Fitting a minibinder to a secretion system sorting domain

Let us begin with the surface that the binder covered. On our target, a secretion system C-terminal sorting domain-containing protein from Ignavibacteriota, a set of strands presented aromatic and aliphatic side chains alongside lysines. Next to them, a short loop offered a methionine, a leucine, a glycine and an arginine.

Here is the target sequence: METWPLRQSDITGVKEIDGLIPSQYTLEQNYPNPFNPSTTIRYSIPVESKVSLKIFDMLGREVAELVNQNQASGNYEAKFDASRLASGIYFYRLETSGTSISKKMMLLK

The starting binder, 69 residues long, met this surface with two helices: SDLLELLRRQREMKPFFEGFFKSELEEYKKNGNPEELQEAMKEYEEFKKAWEEFEKEAAKAAKKKKKKD

Modelled complex:
Amino acid sequence: METWPLRQSDITGVKEIDGLIPSQYTLEQNYPNPFNPSTTIRYSIPVESKVSLKIFDMLGREVAELVNQNQASGNYEAKFDASRLASGIYFYRLETSGTSISKKMMLLK
Amino acid sequence: SDLLELLRRQREMKPFFEGFFKSELEEYKKNGNPEELQEAMKEYEEFKKAWEEFEKEAAKAAKKKKKKD
Repeated sequence: METWPLRQSDITGVKEIDGLIPSQYTLEQNYPNPFNPSTTIRYSIPVESKVSLKIFDMLGREVAELVNQNQASGNYEAKFDASRLASGIYFYRLETSGTSISKKMMLLK
Repeated sequence: SDLLELLRRQREMKPFFEGFFKSELEEYKKNGNPEELQEAMKEYEEFKKAWEEFEKEAAKAAKKKKKKD
């Protein structure tokens, strides 16, 4: 069960991985991929930013919001539980004032 | 209405995702193995088919709304 309660910064389903300061925004390929029903998305924030991390289906419909908060510089990990979604291709998008990065992932139930 | 706004927002995302597929295909054509390329081609075909079906359903909804007027 990978459900995390929300309400705290640097939070629920989202963790700072280490104390190293990244030099740029990054968005990594989820792991595992394909996944069932849970996967982990790692990303990096080089300066304090308002961060959005959202999941979309192939038709551009938002199906989840994993992150929507200010985050300090750091390396982060967000867990995604897709137990209520159908198998298929999904996109995840990291968006800040300084960047917009997208990647795709495969839910294979 | 709410349906039309939803369709507009979804259509705004399409070129974003389509660009990703095309860029991935170009990379695999040059640097990927045949299995990676074939997988990427399949995924792009699925994306195109999903959007084709979406637009057919959206056209049906628009026709139904027009008839009701």

All the structures and binding outcomes here were computational estimates, and none was measured in an experiment. Each trial mutated the best binder so far, which I will call the parent sequence, and was compared with it. Mutations were carried forward only when the variant ranked higher.

Trial 1 combined F20->E and F21->Q in the first helix, and the variant ranked lower. Both phenylalanines had rested against target F91 and K104, with F20 also reaching target K103. The variant could not be placed reliably on the target. Losing nonpolar cover for target F91 was a plausible cause, although the two mutations were not separated here.

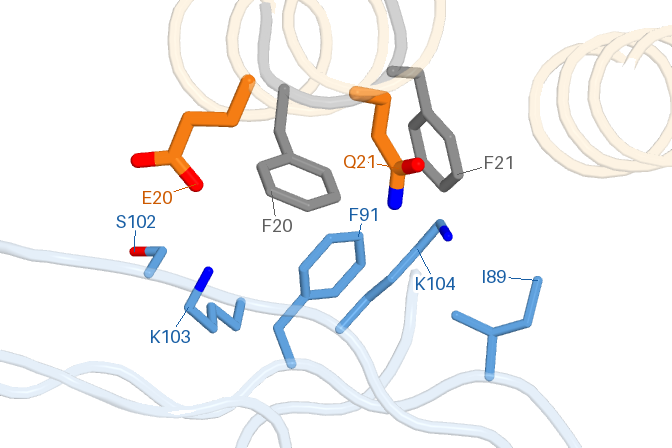
F20->E and F21->Q are laid onto the parent's pose near target F91, K103 and K104, with old side chains in gray, new ones in orange and target residues in blue. Each close-up shows one of several predicted models, with close polar atoms joined by dashes; the description keeps to bonds found in a majority of the models.

Trial 2 made F21->H alone, and it gave a far poorer predicted binder. No dependable pose emerged to show what became of the contacts with target F91 and K104. Histidine kept a ring but made it smaller and more polar, which suggested that this site needed a hydrophobic surface.

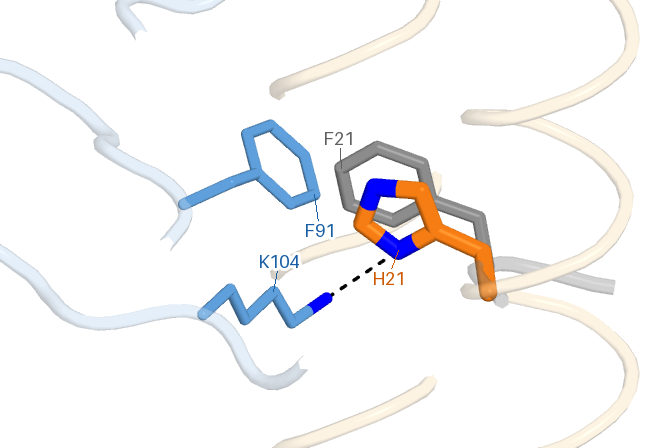
F21->H is shown beside target F91 and K104.

In trial 3, F47->Y in the second helix was predicted to diminish binding. The phenylalanine had lain against M58 in the target loop, and with tyrosine the binder's placement became uncertain. The only addition was a hydroxyl, which may have lacked room or a hydrogen-bonding partner.

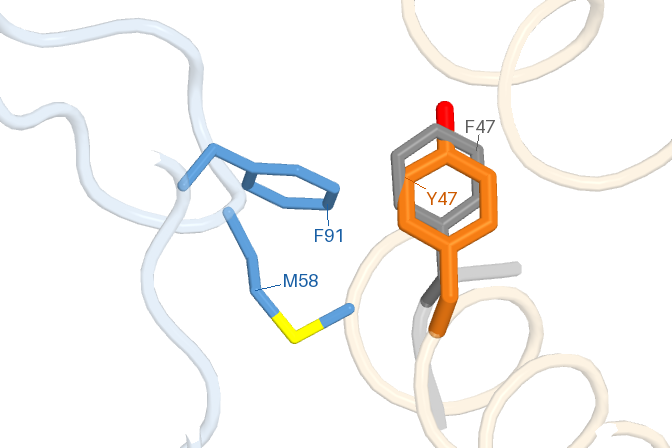
F47->Y appears with target M58 and F91.

Trial 4 introduced F17->I in the first helix, and the modelled interface improved greatly. Phenylalanine had touched target F56, G60 and F91, whereas isoleucine kept only F91. Notice that a wider reach had not meant a better fit. Perhaps the more compact side chain let the helix settle more comfortably on the strands. I17 entered the parent sequence.

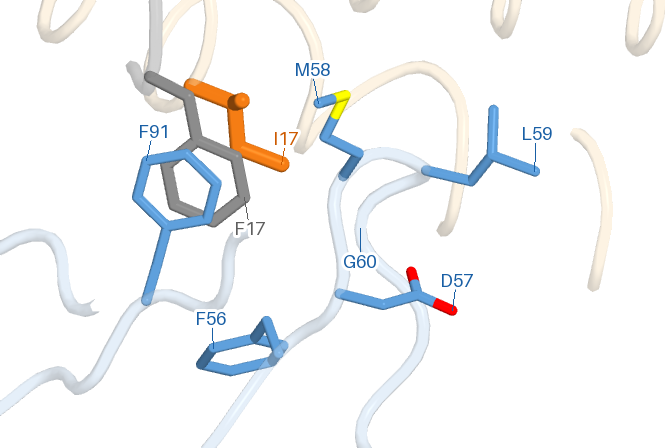
F17->I is drawn among target F56, F91 and the loop from D57 to G60.

Trial 5 paired F20->H with W51->I and ranked far lower. Binder F20 had covered target F91, S102 and K103. On the second helix, W51 had leaned on target L59 and hydrogen-bonded to the backbone of target M58, something an isoleucine side chain cannot do. The variant had no trustworthy pose, and either mutation could have been responsible.

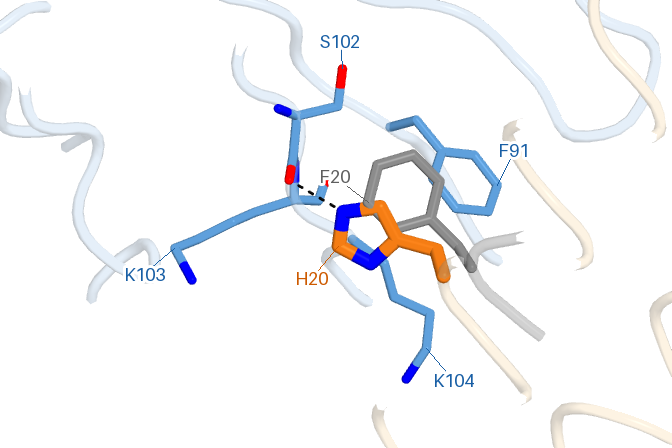
F20->H is shown with target F91, S102, K103 and K104.

Trial 6 put A50->L and A61->K into the second helix, a pair predicted to be advantageous. A50 had only grazed target L59, while the longer leucine reached target M58. Position 61 made no lasting contact before or after. Elsewhere, binder Q10 gained contact with target G60, and binder E46 with target M58. Fuller packing around the loop seemed the likelier explanation, though neither mutation was tested alone. Both were carried forward.

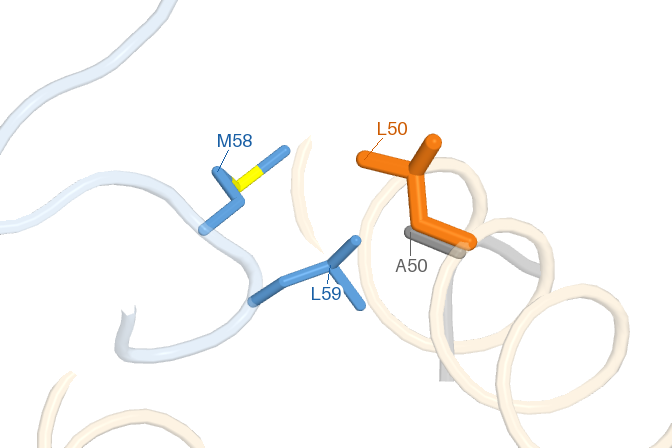
A50->L sits beside target M58 and L59.

With Q10->M and F20->I, trial 7 produced a better predicted binder. Methionine gave up the glutamine's hydrogen bond to the backbone of target L59 and its contact with target G60, but stayed against target L59 and R61. Isoleucine remained on target F91 and exchanged target K103 and K104 for S102. Better nonpolar fit at either site may have outweighed the lost bond. The parent sequence took on both mutations.

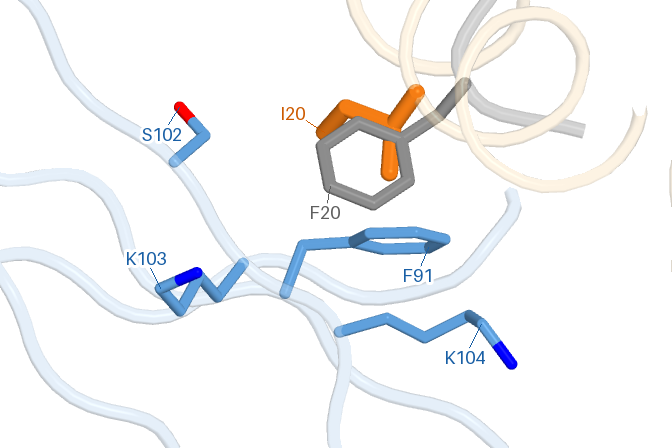
F20->I appears alongside target F91, S102, K103 and K104.

In trial 8, L6->M and F47->N were together predicted to be very damaging. Position 6 had no stable contact in either form. Asparagine still touched target M58 and even added a hydrogen bond to its backbone, while binder F21 gained target I89. These contacts did not explain the drop, although a small amide may have been a poor substitute for a broad hydrophobic ring.

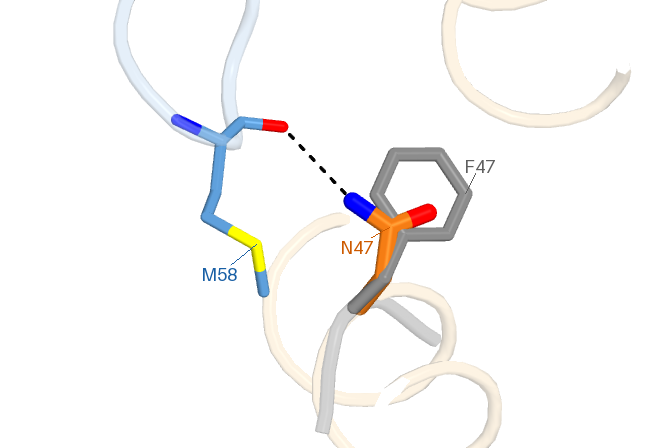
F47->N is drawn next to target M58.

Trial 9 made I17->V, and the modelled interface deteriorated sharply. Valine touched target F91 just as isoleucine had, and binder F21 again picked up target I89, so no lost partner accounted for the result. Taken with trial 4, it suggested a narrow preference in size and shape, with phenylalanine too bulky and valine one carbon short.

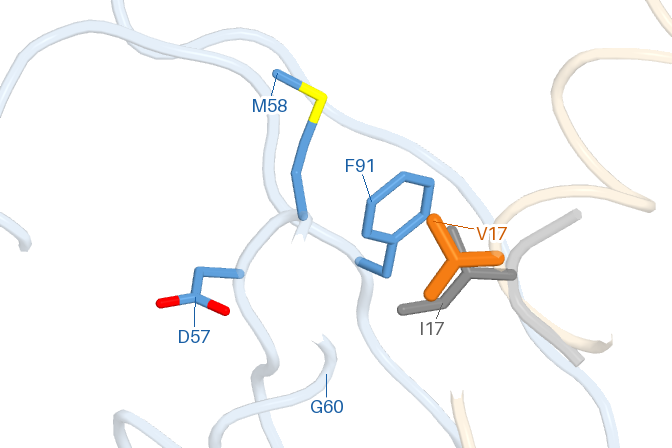
I17->V is shown near target D57, M58, G60 and F91.

Trial 10, M41->K in the second helix, was predicted to be tolerated. Neither side chain engaged the target steadily, which probably explained why a new charge mattered so little. Binder F21 gained target I89 here too, without evident benefit, and the parent sequence stayed as it was.

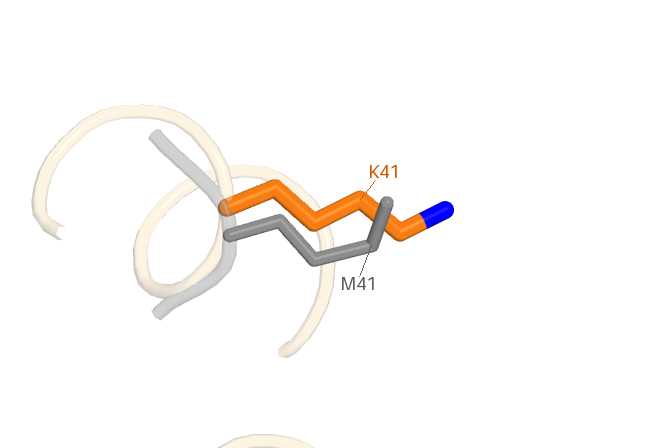
M41->K is shown with no target residue close enough to draw.

Trial 11 tested E43->Q, also in the second helix, and ranked about level with the parent sequence. Glutamate had lain against target I89 and formed a salt bridge with target K104. Glutamine preserved the packing and hydrogen-bonded to the same lysine, so a neutral polar partner apparently sufficed. E43 was retained.

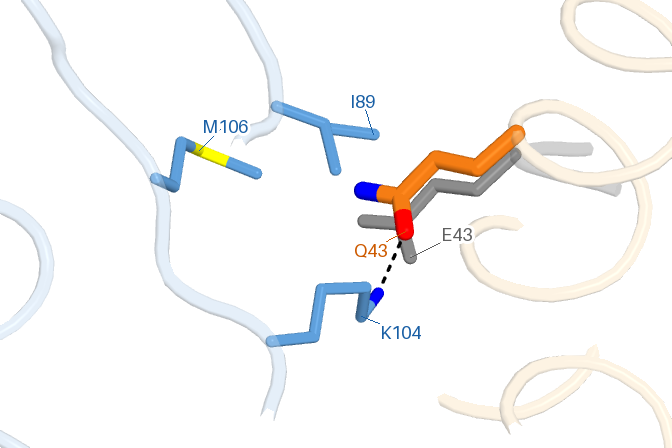
E43->Q appears with target I89, K104 and M106.

In trial 12, E5->R left predicted binding essentially unchanged. It reversed a charge early in the first helix, where neither residue held a contact with the target. The mutation was not kept.

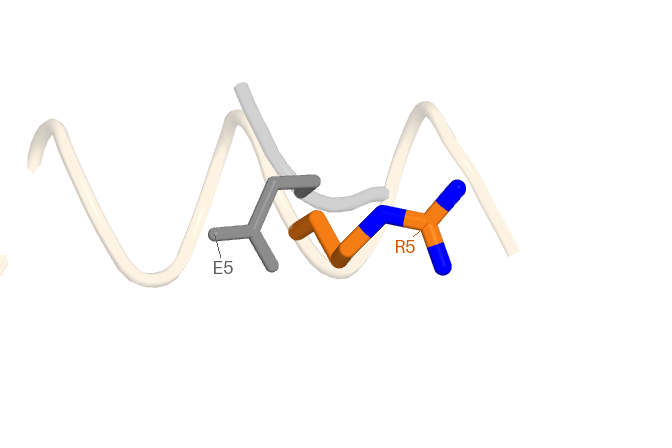
E5->R is pictured without target residues, as none lies near enough.

Trial 13 brought F54->H to the second helix and gave a comparable predicted binder. Both rings rested on target L59. Compare this with the same substitution at binder position 21: the contact here seemed much more forgiving of polarity. The parent sequence kept F54.

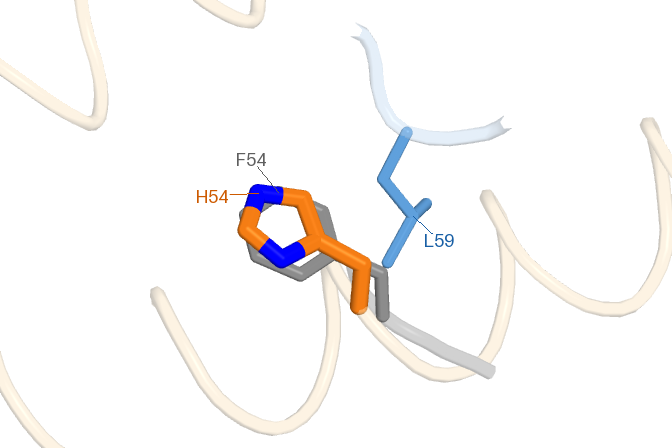
F54->H is drawn beside target L59.

Trial 14 tried I20->H by itself, and it ranked far lower. Isoleucine had touched target F91 and S102, and histidine left the binder without a convincing placement. With no second mutation to share the blame, this pointed to a poor match between a polar ring and the patch around target F91.

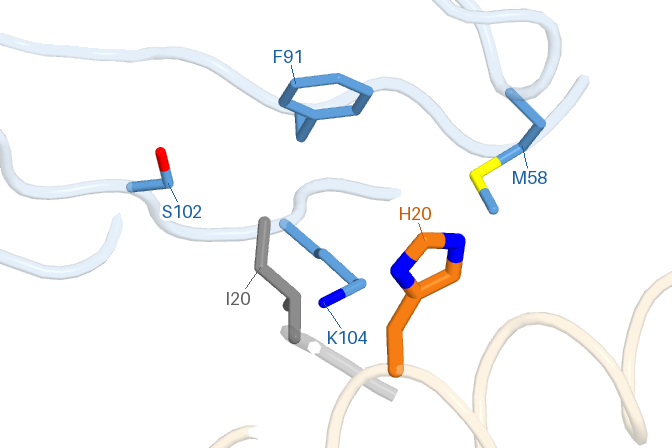
I20->H is shown among target M58, F91, S102 and K104.

In trial 15, E43->P with F47->L was predicted to diminish binding greatly. E43 had engaged target I89 and K104, and F47 had covered target M58. The new contacts could not be established. Proline could not form the salt bridge and may have distorted the second helix, while leucine offered less surface than the ring, but their shares of the damage remained unknown.

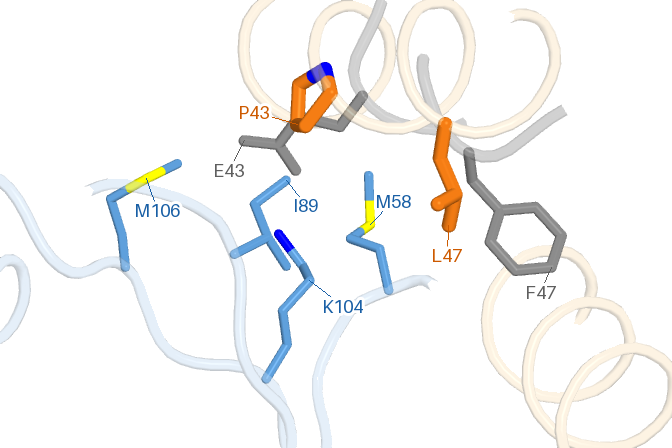
E43->P and F47->L are overlaid on the parent's pose, near target M58, I89, K104 and M106.

Trial 16 placed E24->H in the first helix, and the modelled interface deteriorated severely. The glutamate had formed a salt bridge with target K104, and without it no reliable pose was found. Histidine, mostly neutral and different in shape, presumably could not replace that pairing.

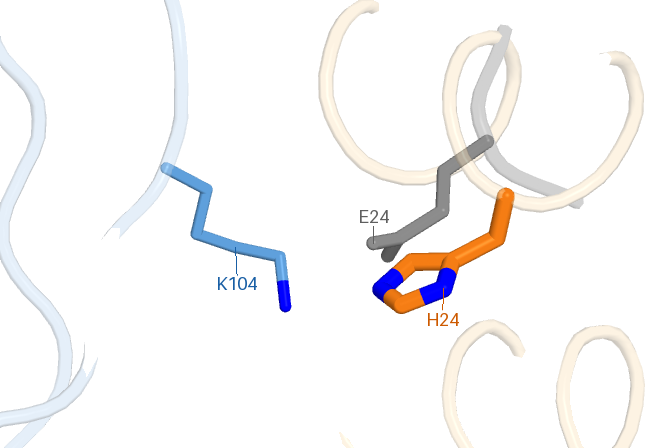
E24->H is laid onto the parent's pose beside target K104.

Trial 17 joined M10->L to I20->L and yielded a much poorer predicted binder. M10 had lain along target L59 and R61, and I20 against target F91 and S102. The variant's position on the target was unresolved. Both replacements were hydrophobic, so side-chain shape probably mattered at one site or both.

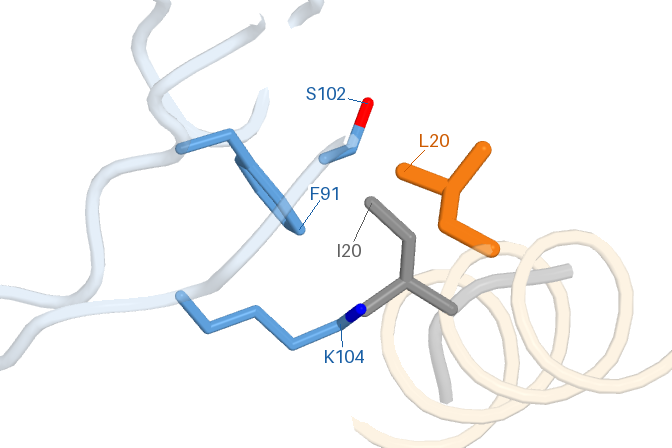
I20->L appears near target F91, S102 and K104.

In trial 18, I20->M was predicted to be tolerated. Methionine held on to target F91 and S102 and extended to target K103. Its flexible nonpolar chain could apparently adapt to the patch, but the extra reach brought no clear advantage, and I20 stayed.

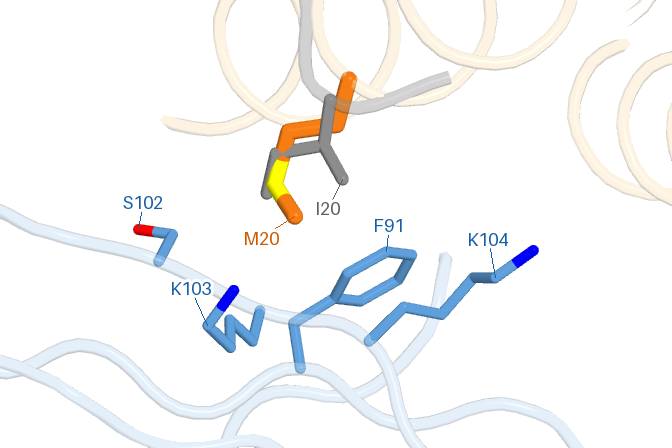
I20->M is drawn with target F91, S102, K103 and K104.

Trial 19 made F16->V in the first helix, which was predicted to boost binding. Phenylalanine had pressed against target R93, whereas valine only brushed target R93 and S102. The contacts offered no clear reason for the gain, though removing bulk may have eased the fit of neighbouring residues. V16 was carried forward.

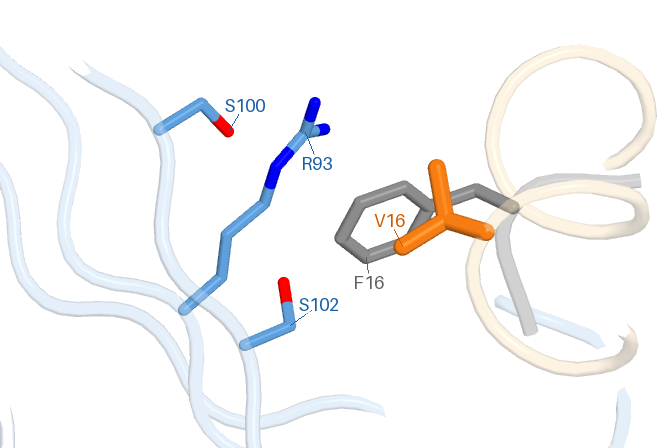
F16->V is shown beside target R93, S100 and S102.

That brought us to the best design overall, which ranked far higher than the starting binder. It carried Q10->M, F16->V, F17->I, F20->I, A50->L and A61->K, and its interface was predicted with confidence.

Here is its sequence: SDLLELLRRMREMKPVIEGIFKSELEEYKKNGNPEELQEAMKEYEEFKKLWEEFEKEAAKKAKKKKKKD

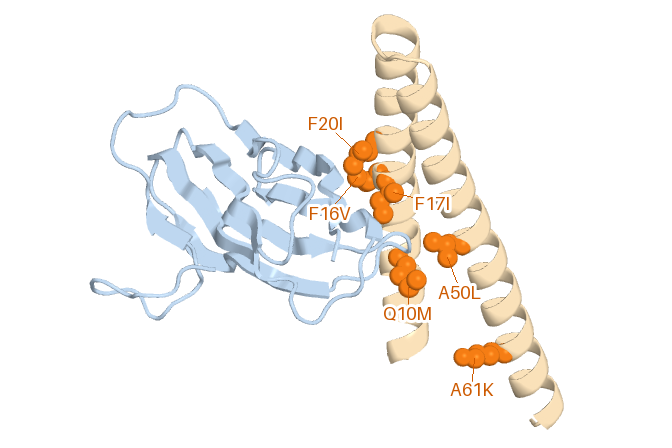
The whole final complex is shown with the target in pale blue, the binder in pale orange and the side chains that differ from the start as orange spheres.

So what did this target want from a binder? Over target F91, the predictions favored well-fitted hydrophobic side chains from the first helix: isoleucine at 17, isoleucine or methionine at 20, and phenylalanine at 21, with valine preferred to phenylalanine nearby at 16. At target K104, they favored glutamate at binder position 24 and accepted either glutamate or glutamine at 43.

Around the target loop, the favored design supplied a largely nonpolar wrapping. Binder F47 and L50 covered target M58, joined by binder F21 and E46. Binder M10, W51 and F54 surrounded target L59, with W51 also hydrogen-bonding to the loop backbone, and binder M13 spanned target F56, G60 and R93. There was some freedom in the binder for histidine at 54 and for new charges at 5 and 41.

The predictions argued against histidine at binder positions 20, 21 or 24, valine or phenylalanine at 17, and tyrosine at 47. Proline at 43, asparagine or leucine at 47, isoleucine at 51 and leucine at 10 or 20 also deserved caution, though each appeared only in a pair. Above all, the predictions favored matching the size and shape of nonpolar side chains to target F91 and the loop, while keeping polar partners for target K104.